A binder for this site had to satisfy two kinds of chemistry at once. The target, a sugar diacid recognition domain-containing protein from Streptomyces, presented a largely helical surface on which leucine, valine, methionine and tryptophan lay among arginines and glutamates. Hydrophobic groups gain from being buried, whereas charged groups pay for losing water unless they find a partner. All structures and outcomes here were predicted by a structural model and remain unverified by measurement.

Target sequence: MIDGVVAQAIVDDIAERLGVPVNVMDDQGVIIASSDRSRVGSLHEGALRVLRTGRLFAVTSEEAHALRGTLAGVNLPLQLGDEVVGVVGVSGEPSIVGEIAQAIARMAELMVIQQAFLGEAGWHHRVRLQMVEDLRAGLLTEAGWRQRQQLVGCRVEPP

Starting binder, 63 residues: GPSYLYPDAFDDGDNAIVVITTDFYDRARRRRIVDSTTVRVPKSDAIRAFGKDPRFRIRPLPN

Folding the sequences together gives this model.
């Protein structure tokens, strides 16, 4: 299962770096992370098609008119082995965003594999070590610190 | 349950000893896990990262 906190960190990083709207959907087709936070919790009909077929589903602007909860874009399966564990969607005309969407899906898959391999404790340890390395190098900023908090869903203060 | 990521800092002369803690419920083990990593850095670096949090303080080292 894709962790919603990890998924949102992926979306935020990708959207900032590449300037494209991104959604991540779980294995039920529900948006668990989005460049538009208001969409989180909504069902994504294009994702349901990807989950059923296991294949890329592209929707042009013309085709999006007929679908509920789907905008023009490219939706791709996130696979762990032979299992489709989620869907990533990139908004935009498929002829324009198709190649970048493939790259985004590959990056998201690698992060899901890393989370599955490490487990929750290993993921938190990795985030902690990255923060320590940035701090040791004098590179940790408030923005970087807040990003790490989103990755683990943490408070600034101890409980 | 909630997950927490937080710093503690202790005075060590020109440096701070910073302890970075994660505190989370591990669903696979069905228990709460608290782990920490410690680093010694210039106080200026600790303040740059955490100083805008009004609760962040560099405290005396415990004995």
């Amino acid at each position: 299962m894709i962790d919603g906190v990890v998924a949102q960190a992926i979306v935020d990083d990708i959207a900032e770096r590449l300037g494209v709207p991104v959604n991540v959907m779980d294995d039920q087709g529900v948006i668990i992370a989005s460049s538009d936070r208001s969409r989180v919790g909504s069902l994504h009909e294009g994702a349901l098609r990807v989950l059923r077929t296991g294949r890329l589903f592209a929707v042009t602007s013309e085709e999006a008119h007929a679908l509920r909860g789907t905008l023009a874009g490219v939706n791709l399966p996130l696979q762990l082995g032979d299992e489709v564990v989620g869907v990533v969607g990139v908004s935009g005309e498929p002829s324009i965003v198709g190649e970048i969407a493939q790259a985004i899906a590959r990056m998201a898959e690698l992060m899901v594999i890393q989370q599955a391999f490490l487990g929750e404790a290993g993921w938190h340890h990795r985030v902690r070590l990255q923060m320590v390395e940035d701090l040791r190098a004098g590179l940790l900023t408030e923005a970087g610190w807040r990003q790490r908090q989103q990755l683990v869903g943490c408070r600034v203060e101890p409980p | 349950g909630p997950s927490y990521l937080y710093p503690d800092a202790f005075d060590d002369g020109d440096n701070a000893i910073v302890v970075i803690t994660t505190d989370f419920y591990d669903r696979a083990r069905r228990r709460r896990i608290v782990d920490s990593t410690t680093v010694r850095v210039p106080k200026s670096d600790a303040i740059r990262a955490f100083g805008k949090d009004p609760r962040f303080r560099i405290r005396p080292l415990p004995n």

Each variant was made by swapping residues in the best binder so far, the incumbent, and was compared with it.

The first variant combined F24L and A46I. The binder's F24, on its second strand, had rested against the target's E120, A121 and H124, while A46, in its helix, had no steady contact. The predicted effect on target engagement was a large reduction. No reliable bound arrangement emerged. Leucine may have been a poor substitute for a broad, flat ring, though the added bulk at 46 could also have been responsible.

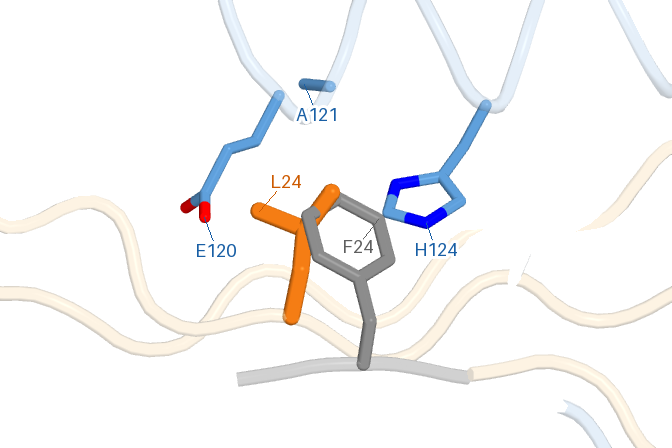
F24L near the target's E120, A121 and H124, with the variant overlaid on the earlier pose, the old side chain gray, the new one orange and target residues blue. Only one of the repeated predictions is pictured each time, with dashes for its possible hydrogen bonds; a bond that most other predictions lack is treated as absent in the text.

D35L changed a third-strand aspartate that had only grazed the target's R128. Bearing this substitution, the binder was predicted to bind much less strongly, and the model could not place it with confidence. Losing a negative charge near an arginine may have mattered in this background, but so faint a contact hardly explained the drop.

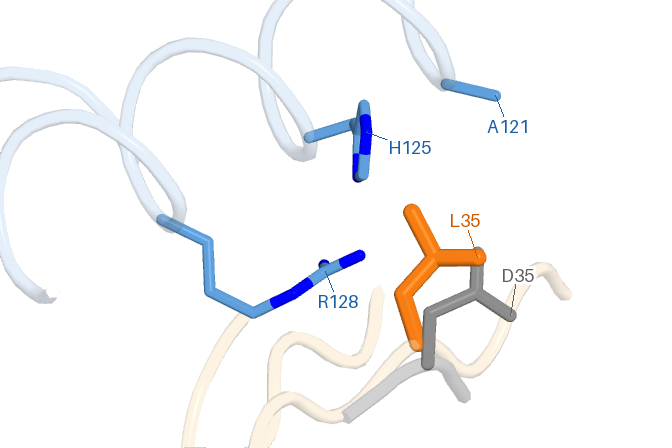
D35L near the target's A121, H125 and R128, overlaid on the earlier pose.

T37A came with F50W. The binder's T37, on the third strand, had hydrogen-bonded to the target's R128 and touched V132; F50, in the helix, had nestled against the target's L135, L140 and W145. The computed call was greatly weakened binding, with no dependable pose. Alanine removed a hydrogen-bonding group and tryptophan may have crowded a hydrophobic patch, so either could have done the damage.

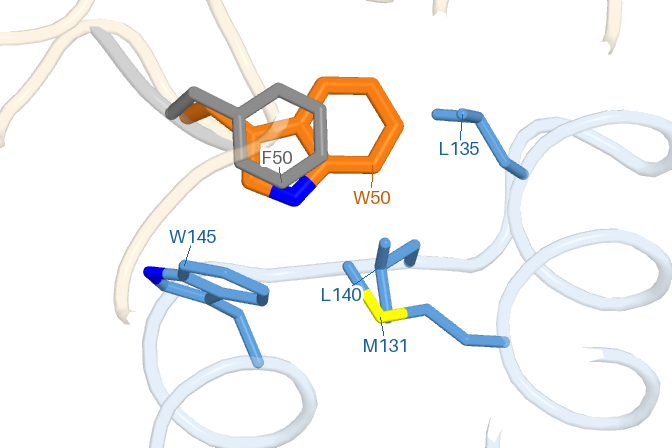
F50W among the target's M131, L135, L140 and W145, overlaid on the earlier pose.

R27Y and D53N altered two binder loops. R27 had formed a salt bridge and a backbone hydrogen bond with the target's E120, while D53 had no regular partner. Predicted engagement was comparable to the incumbent's, which stayed. Y27 instead hydrogen-bonded to the target's E157 and lay against P158. The binder's N53 touched the target's W145, which also gained a hydrogen bond from the backbone of binder A49. These gains plausibly offset the lost salt bridge.

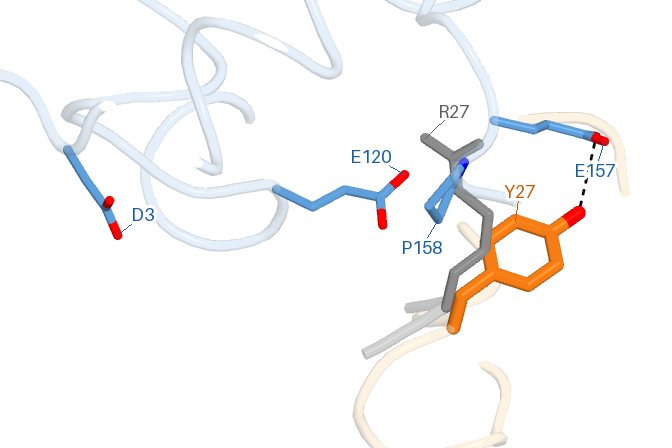
R27Y with the target's D3, E120, E157 and P158.

I20M was paired with D53S. The binder's I20, on the second strand, had leaned on the target's R128 and M131; D53 still lacked a steady contact. With these substitutions, the binder was expected to bind less strongly, and its placement became uncertain. Flexible methionine may have filled the space less well than branched isoleucine, although the serine's contribution was unknown.

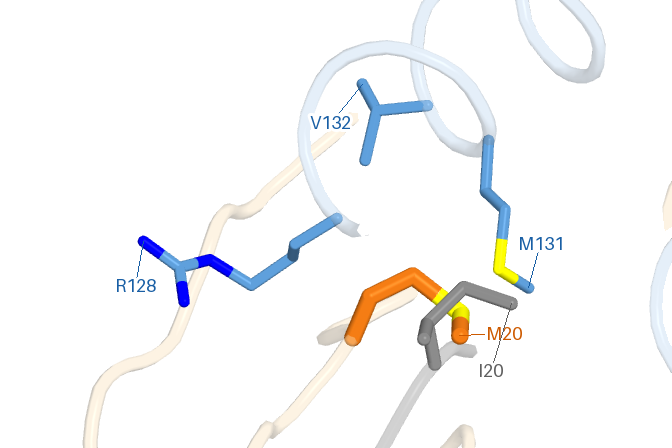
I20M beside the target's R128, M131 and V132.

D35W and R55N replaced the binder aspartate at the fringe of the target's R128 and a loop arginine that had lain against the target's E157. The predicted call was weakened binding, without a trustworthy pose. Both swaps removed a charge near an oppositely charged target residue, which offered a possible reason but did not single out either.

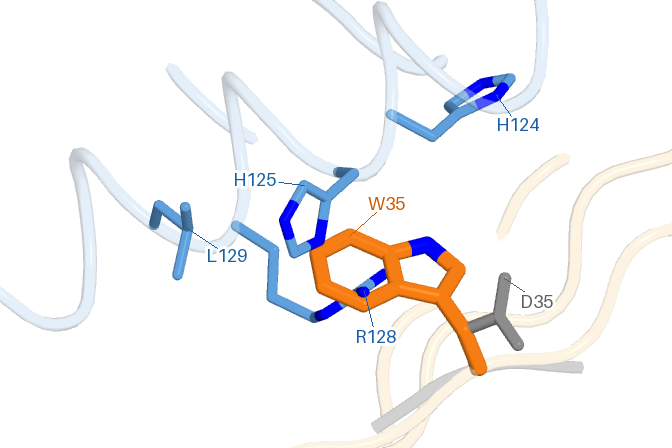
D35W near the target's H124, H125, R128 and L129, overlaid on the earlier pose.

I20F and F50L enlarged one hydrophobic binder residue and shrank another. I20 had contacted the target's R128 and M131, and F50 its L135, L140 and W145. Modelled engagement fell relative to the incumbent, and no convincing complex was found. Both positions remained nonpolar, suggesting that shape mattered at one or both.

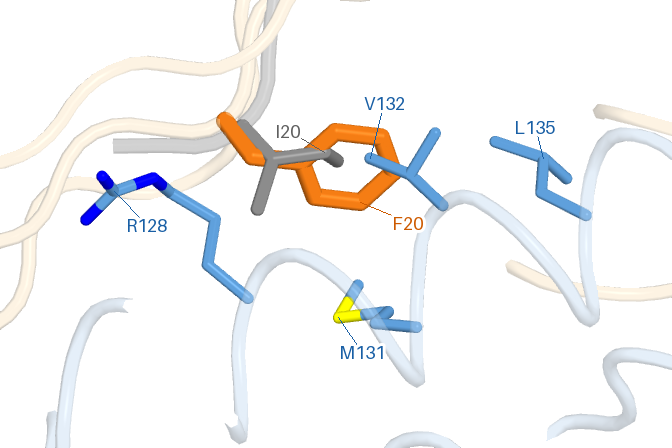
I20F with the target's R128, M131, V132 and L135, overlaid on the earlier pose.

T37D was combined with R48A. The binder's T37 had hydrogen-bonded to the target's R128 and touched V132, while R48, in the helix, had hydrogen-bonded to the backbone of the target's G138. Carrying both swaps, the binder was predicted to bind more strongly, and it became the incumbent. D37 formed a salt bridge with R128, and A48 just brushed the target's E142. The binder's S3 and D53 also gained contact with the target's V152 and W145, respectively. A carboxylate suits an arginine's positive guanidinium group, making the salt bridge an attractive explanation, but removing R48 may also have helped.

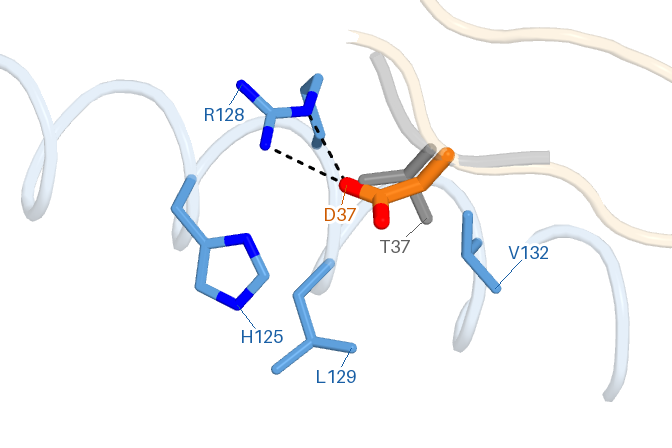
T37D with the target's H125, R128, L129 and V132.

P7V changed a first-strand proline that had touched the target's W145 in the starting design but no longer did so steadily. The computed call was improved binding, and the swap was carried forward. V7 settled against W145, while the binder's D53 stopped packing there and its I20 reached the target's V132. Valine favors strands and restores the backbone NH that proline lacks, so it may have steadied the strand as well as covering the tryptophan. Because this swap came alone, the gain belonged to it.

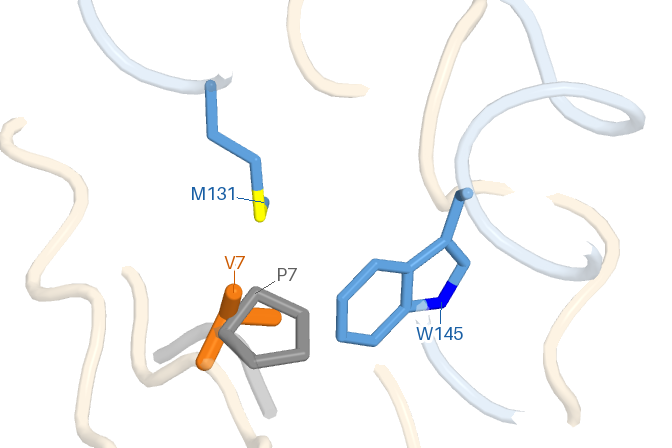
P7V beside the target's M131 and W145, with the old binder overlaid on the new pose.

L5F came with R31L. The binder's L5, on the first strand, had sat among the target's M131, W145, R148, Q149 and V152; R31, on the third, had no steady contact. Predicted engagement was sharply reduced. F5 reached the target's V127 and C154 and made backbone hydrogen bonds with Q149 and R155, but left W145 and V152. Other backbone bonds appeared, while the binder's D53 lost a hydrogen bond to W145. The larger ring probably shifted the fit, and new contacts did not compensate, although R31L could not be excluded as a cause.

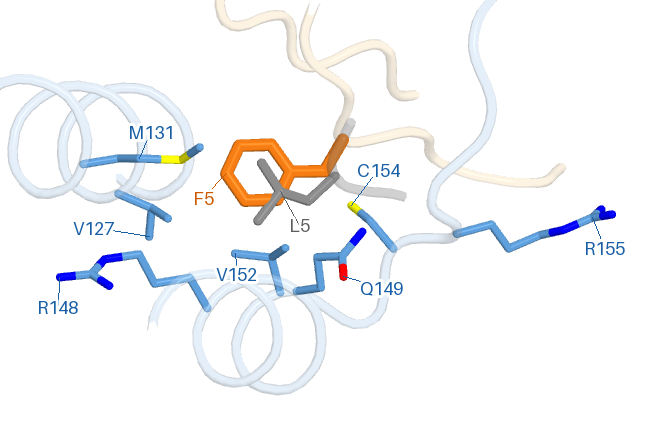
L5F among the target's V127, M131, R148, Q149, V152, C154 and R155.

S3N and I33L changed a binder loop serine that had skimmed the target's H124, V152, G153 and C154, and a third-strand isoleucine without steady contacts. So modified, the binder was expected to bind about as strongly, and the incumbent stood. N3 rested on V152 and L33 found no partner, consistent with peripheral roles for both.

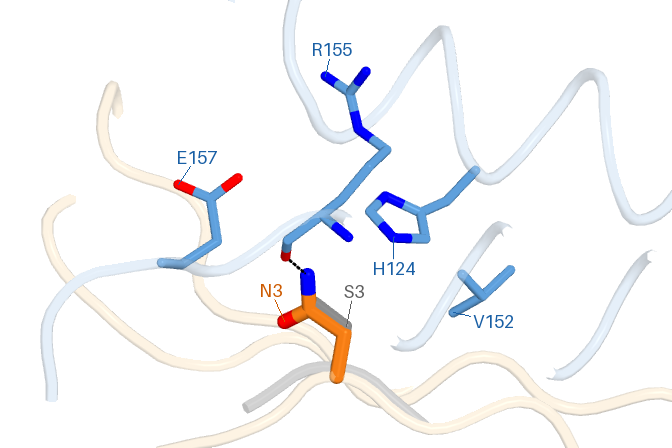
S3N near the target's H124, V152, R155 and E157, with the old binder overlaid on the new pose.

F10Y and R30G altered the binder's first and third strands, at positions with no consistent hold on the target. The predicted binding call was essentially unchanged, and neither swap was kept. The replacements made no steady contacts either, which probably explained the tolerance.

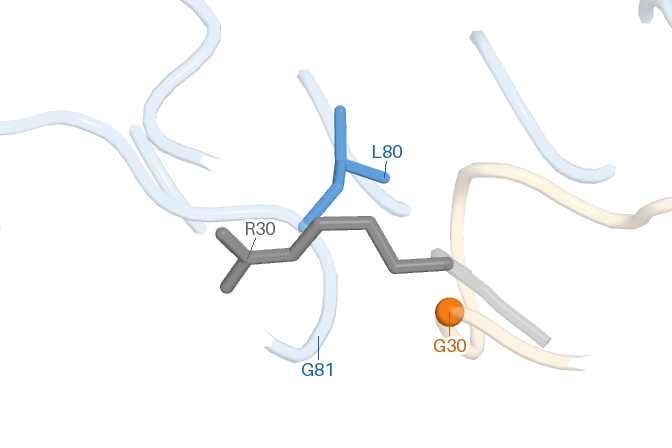
R30G near the target's L80 and G81, with the old binder overlaid on the new pose.

Y6D was paired with A28L. The binder's Y6, on the first strand, had grazed the target's W145, and A28, in a loop, the target's M1. Computed engagement stayed level with the incumbent's, so both were set aside. D6 still only grazed W145, and L28 had no stable contact. The binder's L5 gained the target's V127, while its R27 lost the backbone bond to E120. Neither swapped side chain appeared to bear much load.

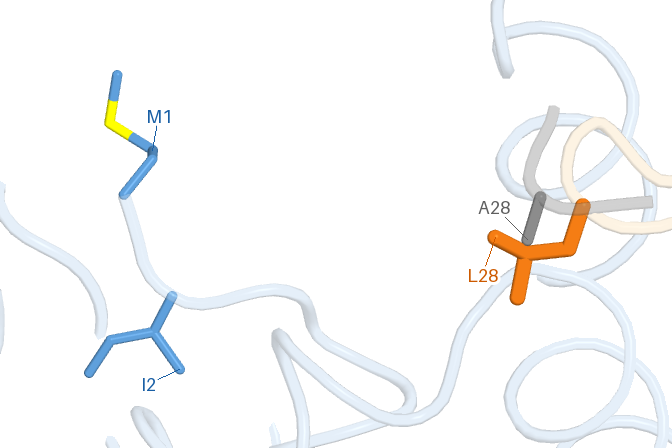
A28L near the target's M1 and I2.

R30H and A48T changed the binder's noncontacting R30 and the helix alanine lying at the edge of the target's T141 and E142. With this pair, the binder was predicted to bind with similar strength, leaving the incumbent in place. H30 remained unengaged and T48 made only glancing contacts, now including the target's L140. A new backbone hydrogen bond from the binder's G1 to the target's E157 brought no evident benefit.

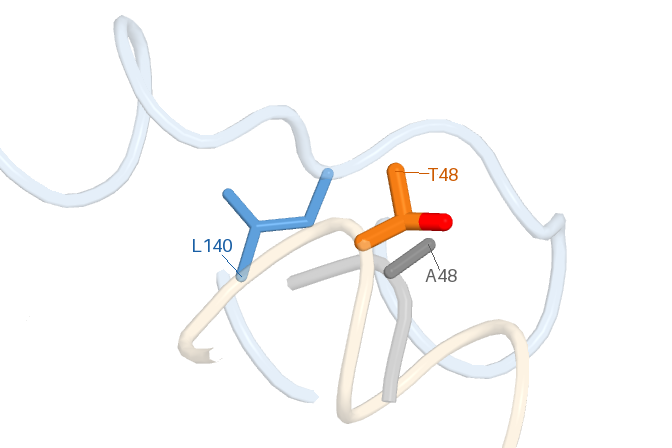
A48T beside the target's L140.

R29P came with D37S. The binder's R29, in a loop, had lightly touched the target's M1, L80 and A121, while D37 had held the salt bridge to R128. The modelled call was weakened binding. S37 hydrogen-bonded to R128, and P29 had no steady contact. The binder's R31 and I33 met the target's F117, but its R27 lost both bonds to E120 and its I20 lost V132. A neutral hydroxyl probably served R128 less well than a carboxylate, though proline may also have distorted the loop carrying R27.

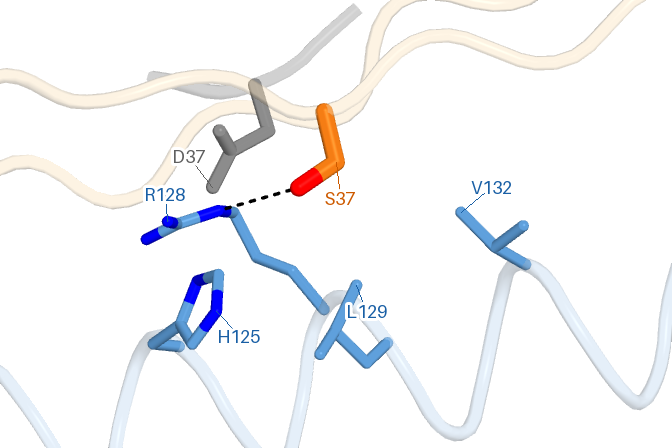
D37S with the target's H125, R128, L129 and V132.

D35L returned, now with D45N. The binder's D35 had still only skirted the target's R128, and D45, in the helix, its L135 and G138. Predicted engagement improved, and this variant became the incumbent. N45 hydrogen-bonded to the backbone of L135 and lay against G138, while L35 remained marginal. The binder's A48 gained a backbone-to-backbone bond with the target's E142; its V41 gained R136, and its V39 lost L135. An amide can donate a hydrogen bond to a backbone carbonyl, which a carboxylate cannot, so N45 was the likelier contributor, though it was never tested alone. Since D35L alone had fared badly in the starting design, its effect seemed to depend on context.

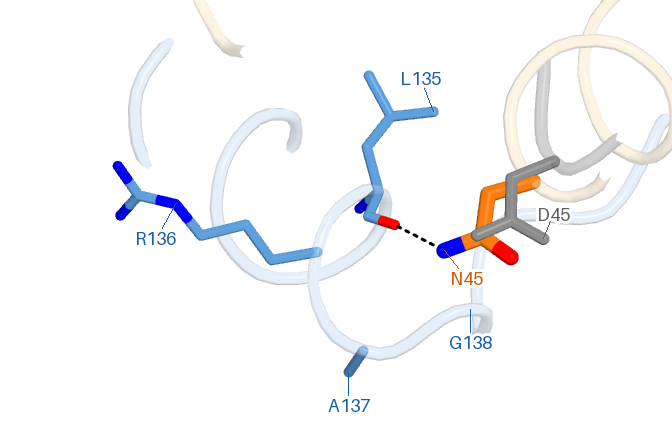
D45N with the target's L135, R136, A137 and G138.

D26H and R27F changed neighboring binder residues facing the target's E120. D26, on the second strand, had placed a like charge near it, whereas R27 had supplied a salt bridge and a backbone hydrogen bond. Bearing these substitutions, the binder was predicted to bind far less strongly. F27 moved onto the target's F117, which H26 scarcely reached. Any relief of repulsion apparently failed to repay the lost E120 bonds. The earlier tyrosine at 27 had found a new polar partner, an option unavailable to a phenylalanine side chain.

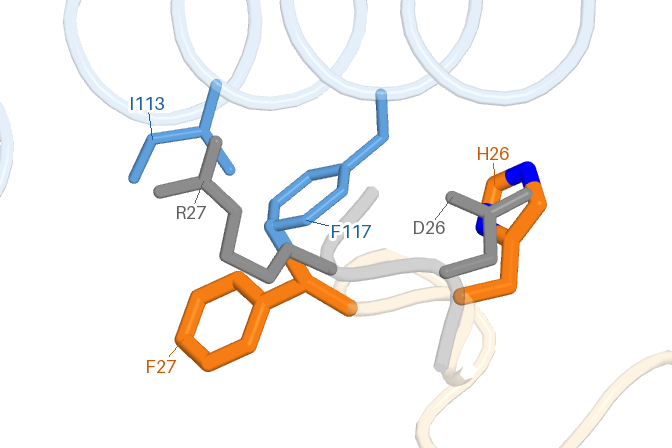
R27F and D26H near the target's I113 and F117, with the old binder overlaid on the new pose.

K52H and D53Q altered the loop after the binder's helix. K52 had lain against the target's E142, and D53 had hydrogen-bonded to its W145. The computed call was greatly weakened binding. H52 and Q53 still touched those same residues, but the W145 hydrogen bond disappeared, as did the backbone bond from binder A48 to E142. A mostly neutral histidine and a longer, uncharged glutamine probably preserved proximity without the same polar fit.

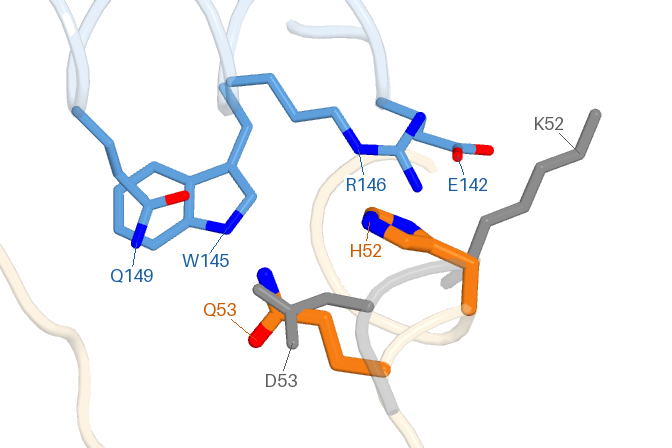
D53Q and K52H with the target's E142, W145, R146 and Q149.

The best design overall therefore carried P7V, D35L, T37D, D45N and R48A. It was predicted to bind far better than the starting design, with a confidently modelled interface.

Final binder: GPSYLYVDAFDDGDNAIVVITTDFYDRARRRRIVLSDTVRVPKSNAIAAFGKDPRFRIRPLPN

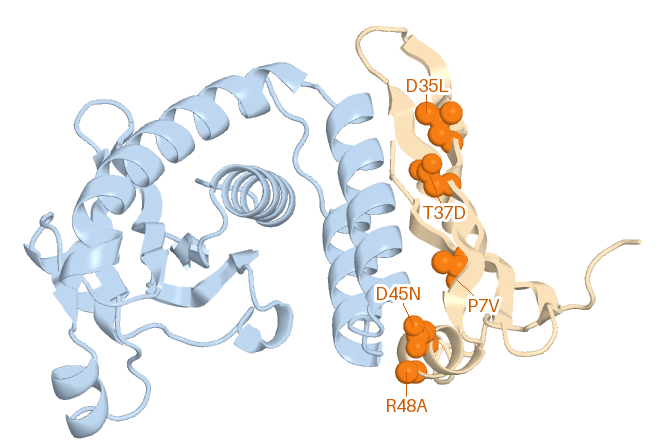
The whole final complex, with the target pale blue, the binder pale orange and side chains that differ from the start as orange spheres.

The predictions favored a closely fitted hydrophobic center. The binder's L5, V7 and F50 gathered around the target's W145, its I20 covered M131 and V132, and its V39 and V41 ran along V132, L135 and R136. They favored leucine at 5, branched aliphatic residues at 7 and 20, and phenylalanine at 24, against the target's H124, and at 50. Variants that reshaped 5, 20, 24 or 50 all fared worse, though always alongside a second swap.

Around that center, the predictions favored matched polar partners: a binder carboxylate at 37 and threonine at 22 for the target's R128, arginine at 27 for E120, an amide at 45 for the L135 backbone, and lysine and aspartate at 52 and 53 for E142 and W145. A small residue suited binder position 48, while 3, 6, 10, 28, 30 and 33 tolerated the changes tried. The predictions argued against adding bulk to the central contacts and against giving up a salt bridge or hydrogen bond without a replacement.